# Reading a minibinder's interface with phosphomevalonate dehydratase

The starting design is a 77-residue minibinder with three helices, set against the small subunit of phosphomevalonate dehydratase.

Target sequence: MIECRNISKGKAEGELIVSDEAISFLGGVDPETGVVIDPNHELKGQSIKDKILFIPGGKGSTVGSYVIFQMMKNNTAPKAIICLKAEPIIATGAIMSDIPMVDSPSSVEELVNGQMVEVDSDNGKIEIL

Starting design: SREEFDREAEKHLKEILKKYGITPKPPTYEEILALHIIIIAMLKVELKESDESPEEVLREFEKKIMVVINFVLSINQ

Modelled complex:
Amino acid sequence: MIECRNISKGKAEGELIVSDEAISFLGGVDPETGVVIDPNHELKGQSIKDKILFIPGGKGSTVGSYVIFQMMKNNTAPKAIICLKAEPIIATGAIMSDIPMVDSPSSVEELVNGQMVEVDSDNGKIEIL
Amino acid sequence: SREEFDREAEKHLKEILKKYGITPKPPTYEEILALHIIIIAMLKVELKESDESPEEVLREFEKKIMVVINFVLSINQ
């Protein structure tokens, strides 16, 4: 059980998709498909739709909050988001789109790509399934 | 103690952020203004697309905006 900070309420479980690189949602993710389209990002060609997304944070334009909202409207958003430290861009997008989000995990070594997890933002915990 | 746990967690987080070259900082006035404009754009979409009354849409947005404001204020402590 990993402790974390509540950013956007809710609970979700799913498969982790992990990157050490921040994502720019504006221009880096296609909101109609959930696919990472940034040609220089390690996740290029992979979809974050319905995954538990673990990234250090976001980068780029504050318009990225709106891209996250578009993803929710298109049903292409991640099920939950884990960050090292939440930033206003991603946090605003997650909160306004009802996507569960946490940051500051007490341990990151168990959060590996492909691992099934449950993010429980309401109780500030991440469970390895 | 809770204070002791919080100190150790913060220290660990700072080490990880430094390893990845991330320096958290408070948002600027321009960033806050941009976020408000973006939230208004979201609100306009929901007012047009939602089956709920405009009053219910506004009430739900008001709740979420308060959560965003509290988050932004926590960065500036």

The binder's second and third helices cover a largely helical patch that includes target Thr62, Tyr66, Phe69, Pro88, Thr92, Ile95 and Met96. Its first helix lies to one side, against target Asp20, Leu84 and Lys85.

Every structure and binding outcome here is computed, and nothing is measured. Each step edits the running best and is compared with it.

## The first helix and the rim

Problem: How does predicted affinity change with methionine in place of His12 and arginine in place of Ser74?

Solution: Predicted affinity falls. Binder position 12 has no stable contact either way, and Arg74 gives up serine's faint touch on target Arg5. Binder Leu17 and Pro24 also slip off the target's Leu84–Lys85 stretch. Repulsion between the arginines may contribute, but the starting design stays the running best for reasons these contacts leave open.

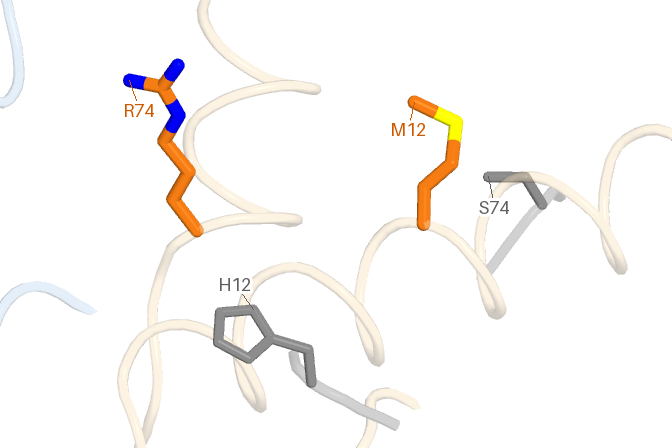
Methionine in place of His12 and arginine in place of Ser74, with the old binder overlaid on the new pose; close-ups show old side chains gray, new ones orange and target residues blue, though none is near enough here. Dashes in these pictures mark polar contacts in a single prediction; the description keeps to bonds found in a majority of the models.

Problem: Are asparagine in place of Tyr20 and proline in place of Val67 likely to make the binder stickier?

Solution: Yes, it is predicted to be much stickier, and both edits carry forward. Asn20 drops tyrosine's hydrogen bond and packing with target Asp20, and binder Leu13 and Leu17 let go too. Pro67 touches target Ile95 as valine did, while binder Glu46 and Phe61 gain packing against target Lys73 and Phe69, respectively. The main patch may be seating better, though proline usually strains a helix and neither edit can be credited alone.

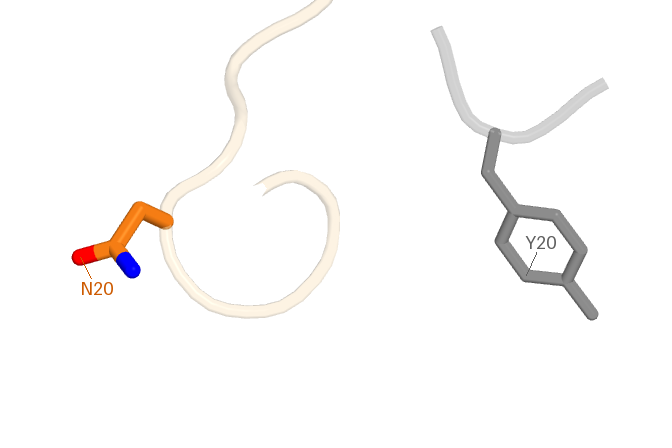
Asparagine in place of Tyr20, with the old binder overlaid on the new pose and no target residue near enough to draw.

## The second helix and its neighbors

Problem: Quick check on glutamate in place of Leu35 and aspartate in place of Glu49: predicted gain, loss or wash?

Solution: A large predicted loss. Binder Leu35 rests on target Thr62, Pro88 and Thr92; glutamate loses the proline and adds a hydrogen bond to target Ser65. Asp49 keeps the salt bridge to target Lys73. The likelier cost is burying a charge where leucine fitted.

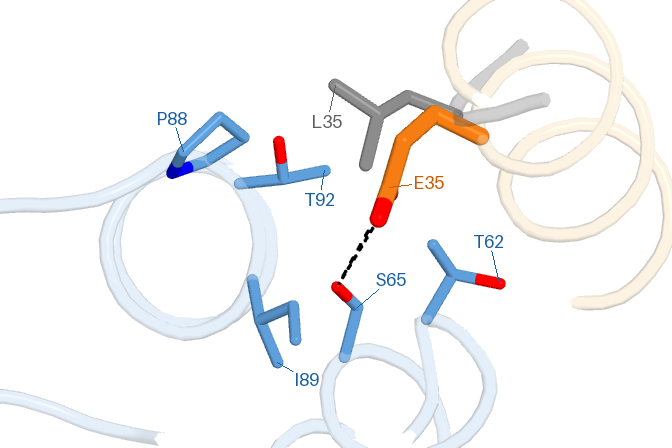
Glutamate in place of Leu35, near target Thr62, Ser65, Pro88 and Thr92.

Problem: Do phenylalanine in place of His36, leucine in place of Ile39 and leucine in place of Ala41 do anything to predicted binding?

Solution: Yes, they weaken it sharply in the model. Binder position 36 stays out of contact. Leu39 keeps target Met96 but loses Thr92, and binder Leu41 only grazes target Tyr66, where alanine sat snugly. Extra bulk at 41 may hold the helix away.

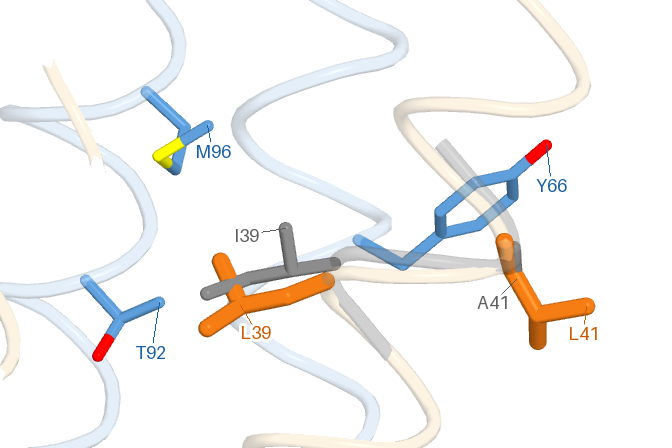
Leucines in place of Ile39 and Ala41, near target Tyr66, Thr92 and Met96.

Problem: Do tyrosine in place of Ile38, isoleucine in place of Glu46 and leucine in place of Lys64 leave predicted binding unchanged?

Solution: No, predicted binding plunges, and the complex cannot be placed reliably. The edits replace the binder's packing partner for target Val63 and Tyr66, and remove its salt bridges from Glu46 to target Lys73 and from Lys64 to target Asp98. Crowding or lost charge pairing could be responsible.

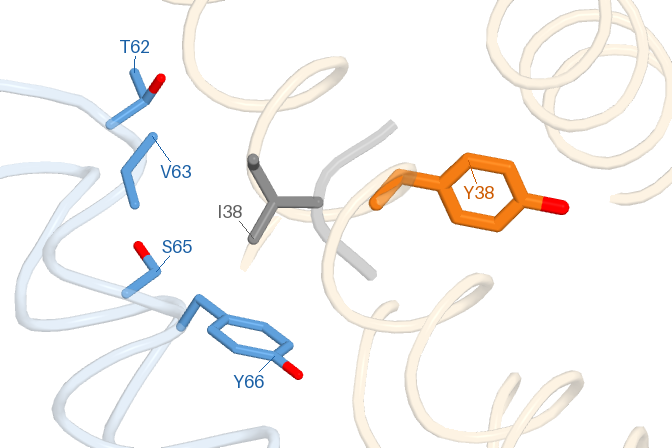
Tyrosine in place of Ile38, overlaid on the earlier pose beside target Thr62, Val63 and Tyr66.

Problem: What happens to predicted affinity with aspartate in place of Glu46 and tyrosine in place of Phe71?

Solution: Predicted affinity falls steeply. The shorter Asp46 still pairs with target Lys73 but no longer packs against it or Phe69. Binder Tyr71 keeps the ring's site among target Ile7, Ala86, Glu87, Pro88 and Ala91, adding hydrogen bonds to the backbone there. These may not repay the cost of taking a hydroxyl out of water, although the contacts alone do not explain so large a drop.

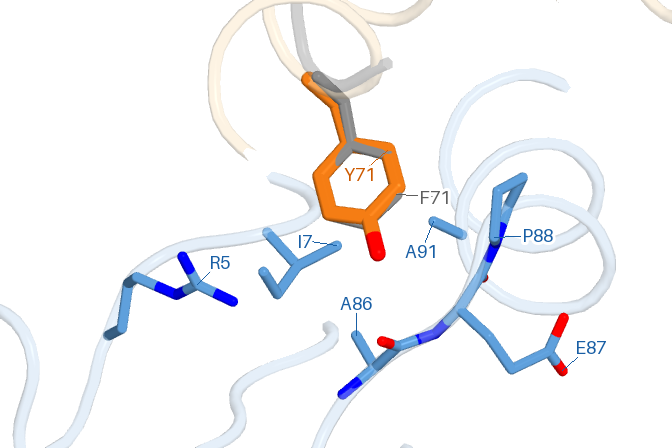
Tyrosine in place of Phe71, among target Ile7, Ala86, Glu87, Pro88 and Ala91.

Problem: Should valine in place of Ile38 and tyrosine in place of Glu46 make the binder stickier?

Solution: No, it is expected to be far less sticky. Binder Val38 keeps target Tyr66 but no longer reaches Val63. Binder Tyr46 lies against target Phe69 and abandons Lys73, so a bulky ring may be a poor fit at this charged edge.

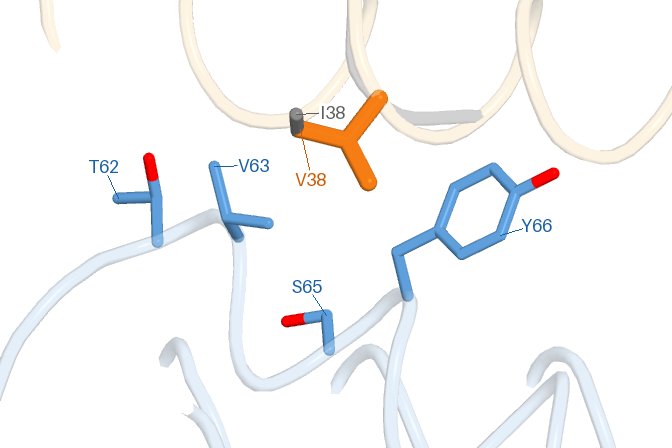
Valine in place of Ile38, beside target Val63 and Tyr66.

Problem: Arginine in place of Ala41 and methionine in place of Val68: predicted gain, loss or wash?

Solution: A heavy predicted loss. Binder Arg41 loses alanine's contact with target Tyr66, and binder Met68 only brushes target Thr92 and Ile95, which valine pressed against. The salt bridge from binder Glu49 to target Lys73 also goes. Both sites seem to lack room for long side chains.

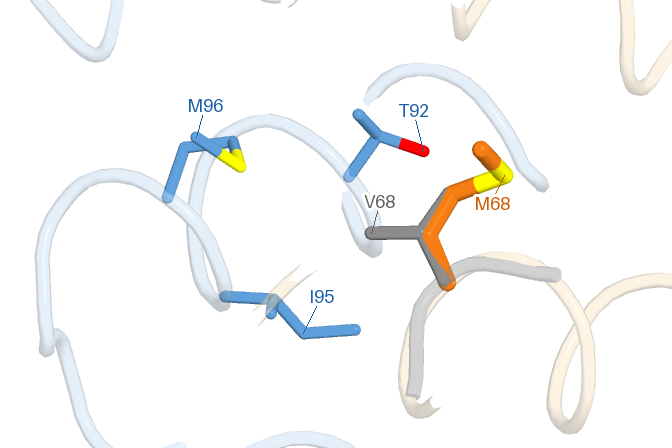
Methionine in place of Val68, beside target Thr92, Ile95 and Met96.

## The third helix and the sites around target Thr62 and Pro88

Problem: Do isoleucine in place of Phe61 and tryptophan in place of Phe71 affect predicted binding at all?

Solution: Yes, predicted binding is much weaker, with no trustworthy docked arrangement. Binder Phe61 had spanned target Phe69 and Met96, and binder Phe71 had filled the site between target Ile7 and Pro88. Isoleucine may be too short for the first job, or tryptophan too broad for the second.

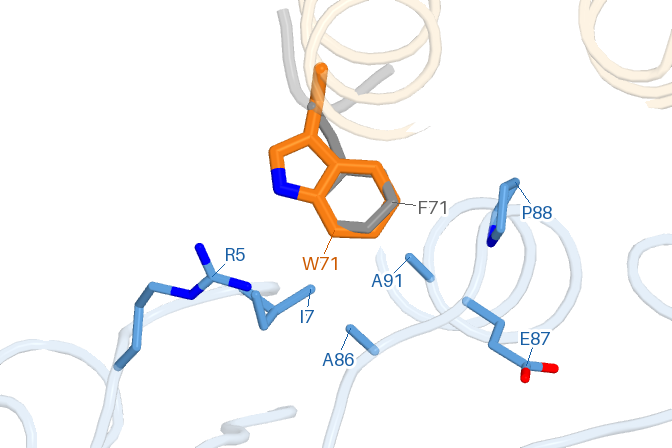
Tryptophan in place of Phe71, with target Ile7, Ala86, Pro88 and Ala91.

Problem: Do serine in place of Glu46 and valine in place of Phe71 leave predicted binding unchanged?

Solution: Yes, it is about unchanged in the model, and the running best stands. Ser46 loses the salt bridge to target Lys73, and Val71 trades the ring's contacts for target Ile95. Elsewhere, binder Val72 reaches target Pro88 and binder Ser74 hydrogen-bonds to target Arg5, perhaps compensating. Neither Glu46 nor Phe71 appears indispensable.

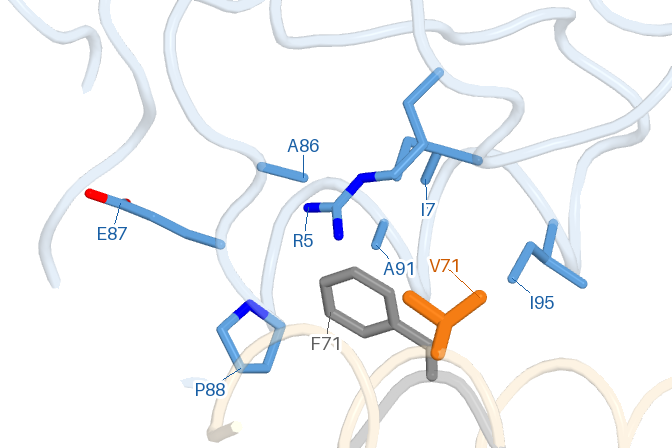
Valine in place of Phe71, with target Ile7, Pro88, Ala91 and Ile95.

Problem: How does predicted affinity respond to proline in place of Lys25, asparagine in place of Ile38 and valine in place of Pro67?

Solution: Predicted affinity rises, and all three edits enter the running best. Binder Asn38 swaps packing on target Val63 and Tyr66 for hydrogen bonds to the side chain and backbone of target Thr62. Pro25 makes no lasting contact but may stiffen the binder's loop. Val67 still touches target Ile95 and restores a backbone hydrogen-bond donor to its helix. Any of these could help.

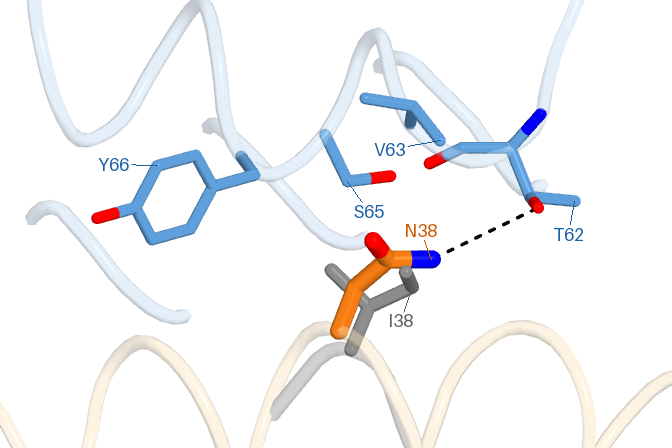
Asparagine in place of Ile38, beside target Thr62, Val63 and Tyr66.

Problem: Are phenylalanine in place of Leu35, lysine in place of Phe71 and isoleucine in place of Val72 likely to make the binder stickier?

Solution: No, it is predicted to be less sticky. Binder Phe35 adds target Ile89 and Thr92 to leucine's contacts, and binder Ile72 settles on target Pro88. Lys71 hydrogen-bonds to target Asn6 and touches Ile7 and Ile95, but leaves the Ala86–Ala91 stretch. Putting a charge near this mostly nonpolar site may outweigh the added packing.

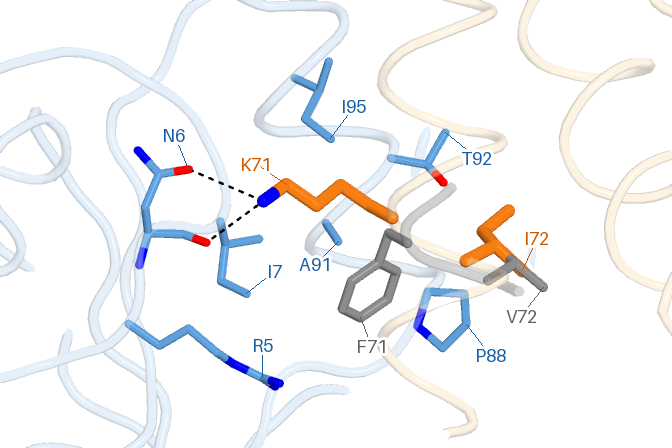
Lysine in place of Phe71 and isoleucine in place of Val72, near target Asn6, Ile7, Pro88 and Ile95.

Problem: Isoleucine in place of Leu35 and asparagine in place of Phe71: predicted gain, loss or wash?

Solution: A predicted loss. Binder Ile35 trades target Thr62 and Pro88 for Thr92, while binder Asn71 only skims target Ile7, Ala91 and Ile95. Both sides of target Pro88 lose nonpolar cover, a plausible cause.

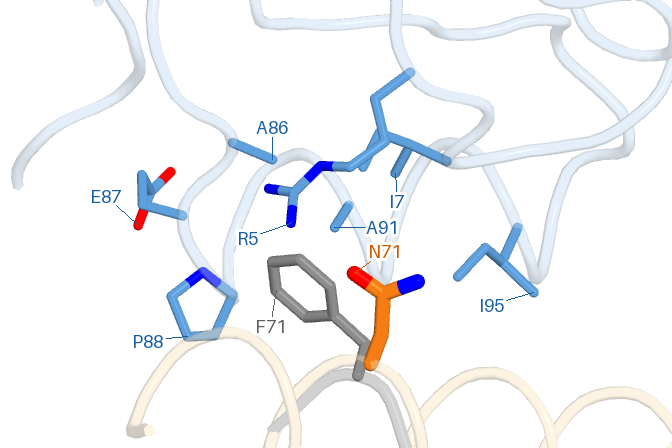
Asparagine in place of Phe71, near target Ile7, Pro88, Ala91 and Ile95.

Problem: Do glutamine in place of Glu4, valine in place of Asn38 and glycine in place of Ala41 do anything to predicted binding?

Solution: Not really, they are about neutral in the model and are not kept. Binder position 4 stays clear of the target. Val38 replaces the hydrogen bonds with packing on target Thr62 and Tyr66, while binder Gly41 hardly reaches that tyrosine. Asparagine's bonds thus look replaceable, and valine's earlier poor showing may owe more to the accompanying Tyr46.

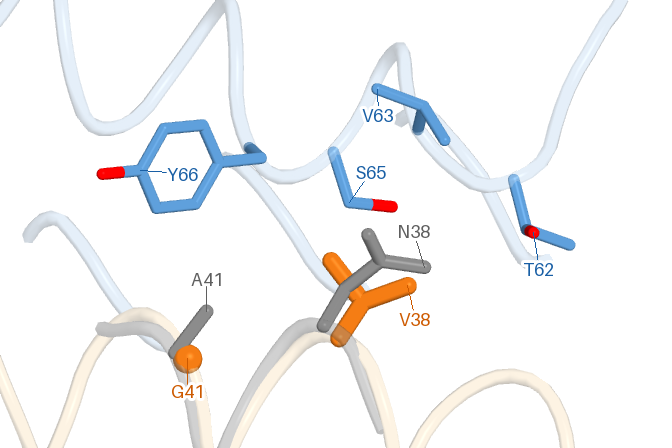
Valine in place of Asn38 and glycine in place of Ala41, near target Thr62 and Tyr66.

## The edges at target Lys73 and Asp98

Problem: Do threonine in place of Glu49 and arginine in place of Lys64 leave predicted binding unchanged?

Solution: Yes, predicted binding holds roughly steady, so the running best remains. Binder Thr49 turns the salt bridge with target Lys73 into a hydrogen bond. Binder Arg64 loses the bridge to target Asp98, but still lies along target Ile95 and Met96 and bonds to the methionine's backbone. Other polar contacts can apparently stand in for these charge pairs.

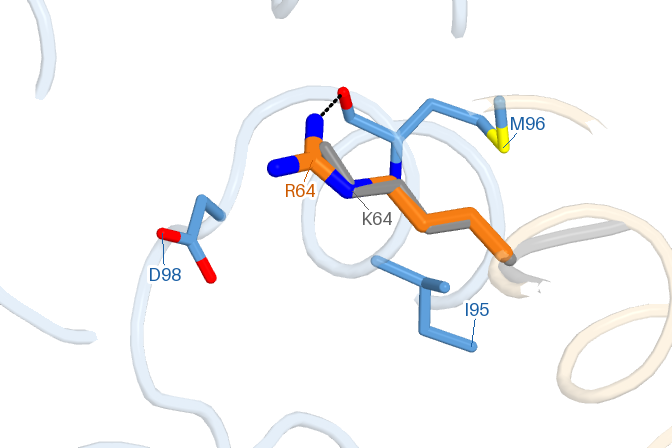
Arginine in place of Lys64, beside target Ile95, Met96 and Asp98.

Problem: What becomes of predicted affinity with valine in place of Leu35, tyrosine in place of Lys64 and alanine in place of Val68?

Solution: Predicted affinity falls a long way, and no dependable complex emerges. Shrinking binder Leu35 and Val68 could leave gaps over target Thr62, Pro88, Thr92 and Ile95. Tyrosine also lacks lysine's flexibility and its charge for target Asp98. These effects cannot be separated.

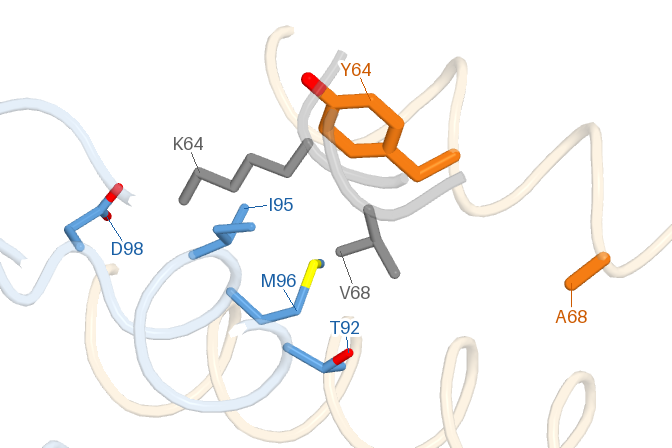
Tyrosine in place of Lys64 and alanine in place of Val68, overlaid on the earlier pose near target Thr92, Ile95, Met96 and Asp98.

## What this target wants

The overall best comes from step 11 and differs from the start by Asn20, Pro25 and Asn38. It is predicted to bind far better, with a confidently modelled interface.

Final design: SREEFDREAEKHLKEILKKNGITPPPPTYEEILALHINIIAMLKVELKESDESPEEVLREFEKKIMVVINFVLSINQ

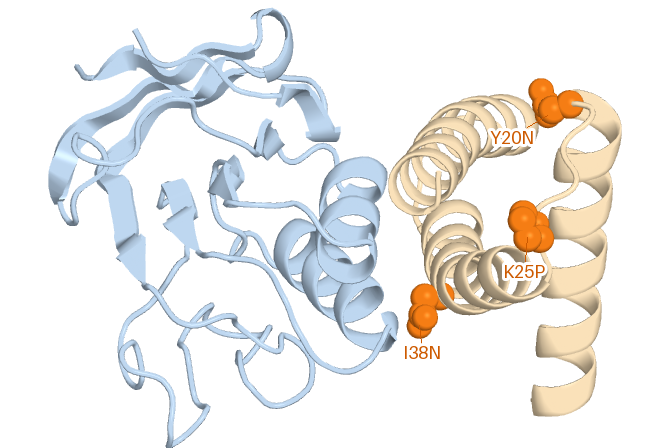
The final complex, with the target pale blue, the binder pale orange and side chains that differ from the start as orange spheres.

The predictions favor an interface carried by the binder's second and third helices, with the first helix's contacts dispensable. Its nonpolar center uses binder Leu35 against target Thr62 and Pro88, binder Ile39, Phe61 and Val68 over the target's Thr92–Met96 stretch, and binder Val67 on target Ile95. Binder Met42, Val45 and Ile75 contribute but are never varied.

Beside target Tyr66, the predictions favor a tiny residue at binder position 41 and a compact one at 38, such as asparagine bonding to target Thr62. Binder position 71 suits phenylalanine, with valine tolerated alongside Ser46. At the edges, binder positions 46 and 49 suit glutamate or a small hydroxyl side chain facing target Lys73, and 64 suits lysine or arginine.

Since edits always come in groups, the warnings are inferences. The predictions disfavor replacing binder Leu35 or Val68, adding bulk at 41, using polar or larger side chains at 71, and putting aspartate or bulky nonpolar residues at 46. Extra hydrogen bonds alone are no promise of tighter predicted binding.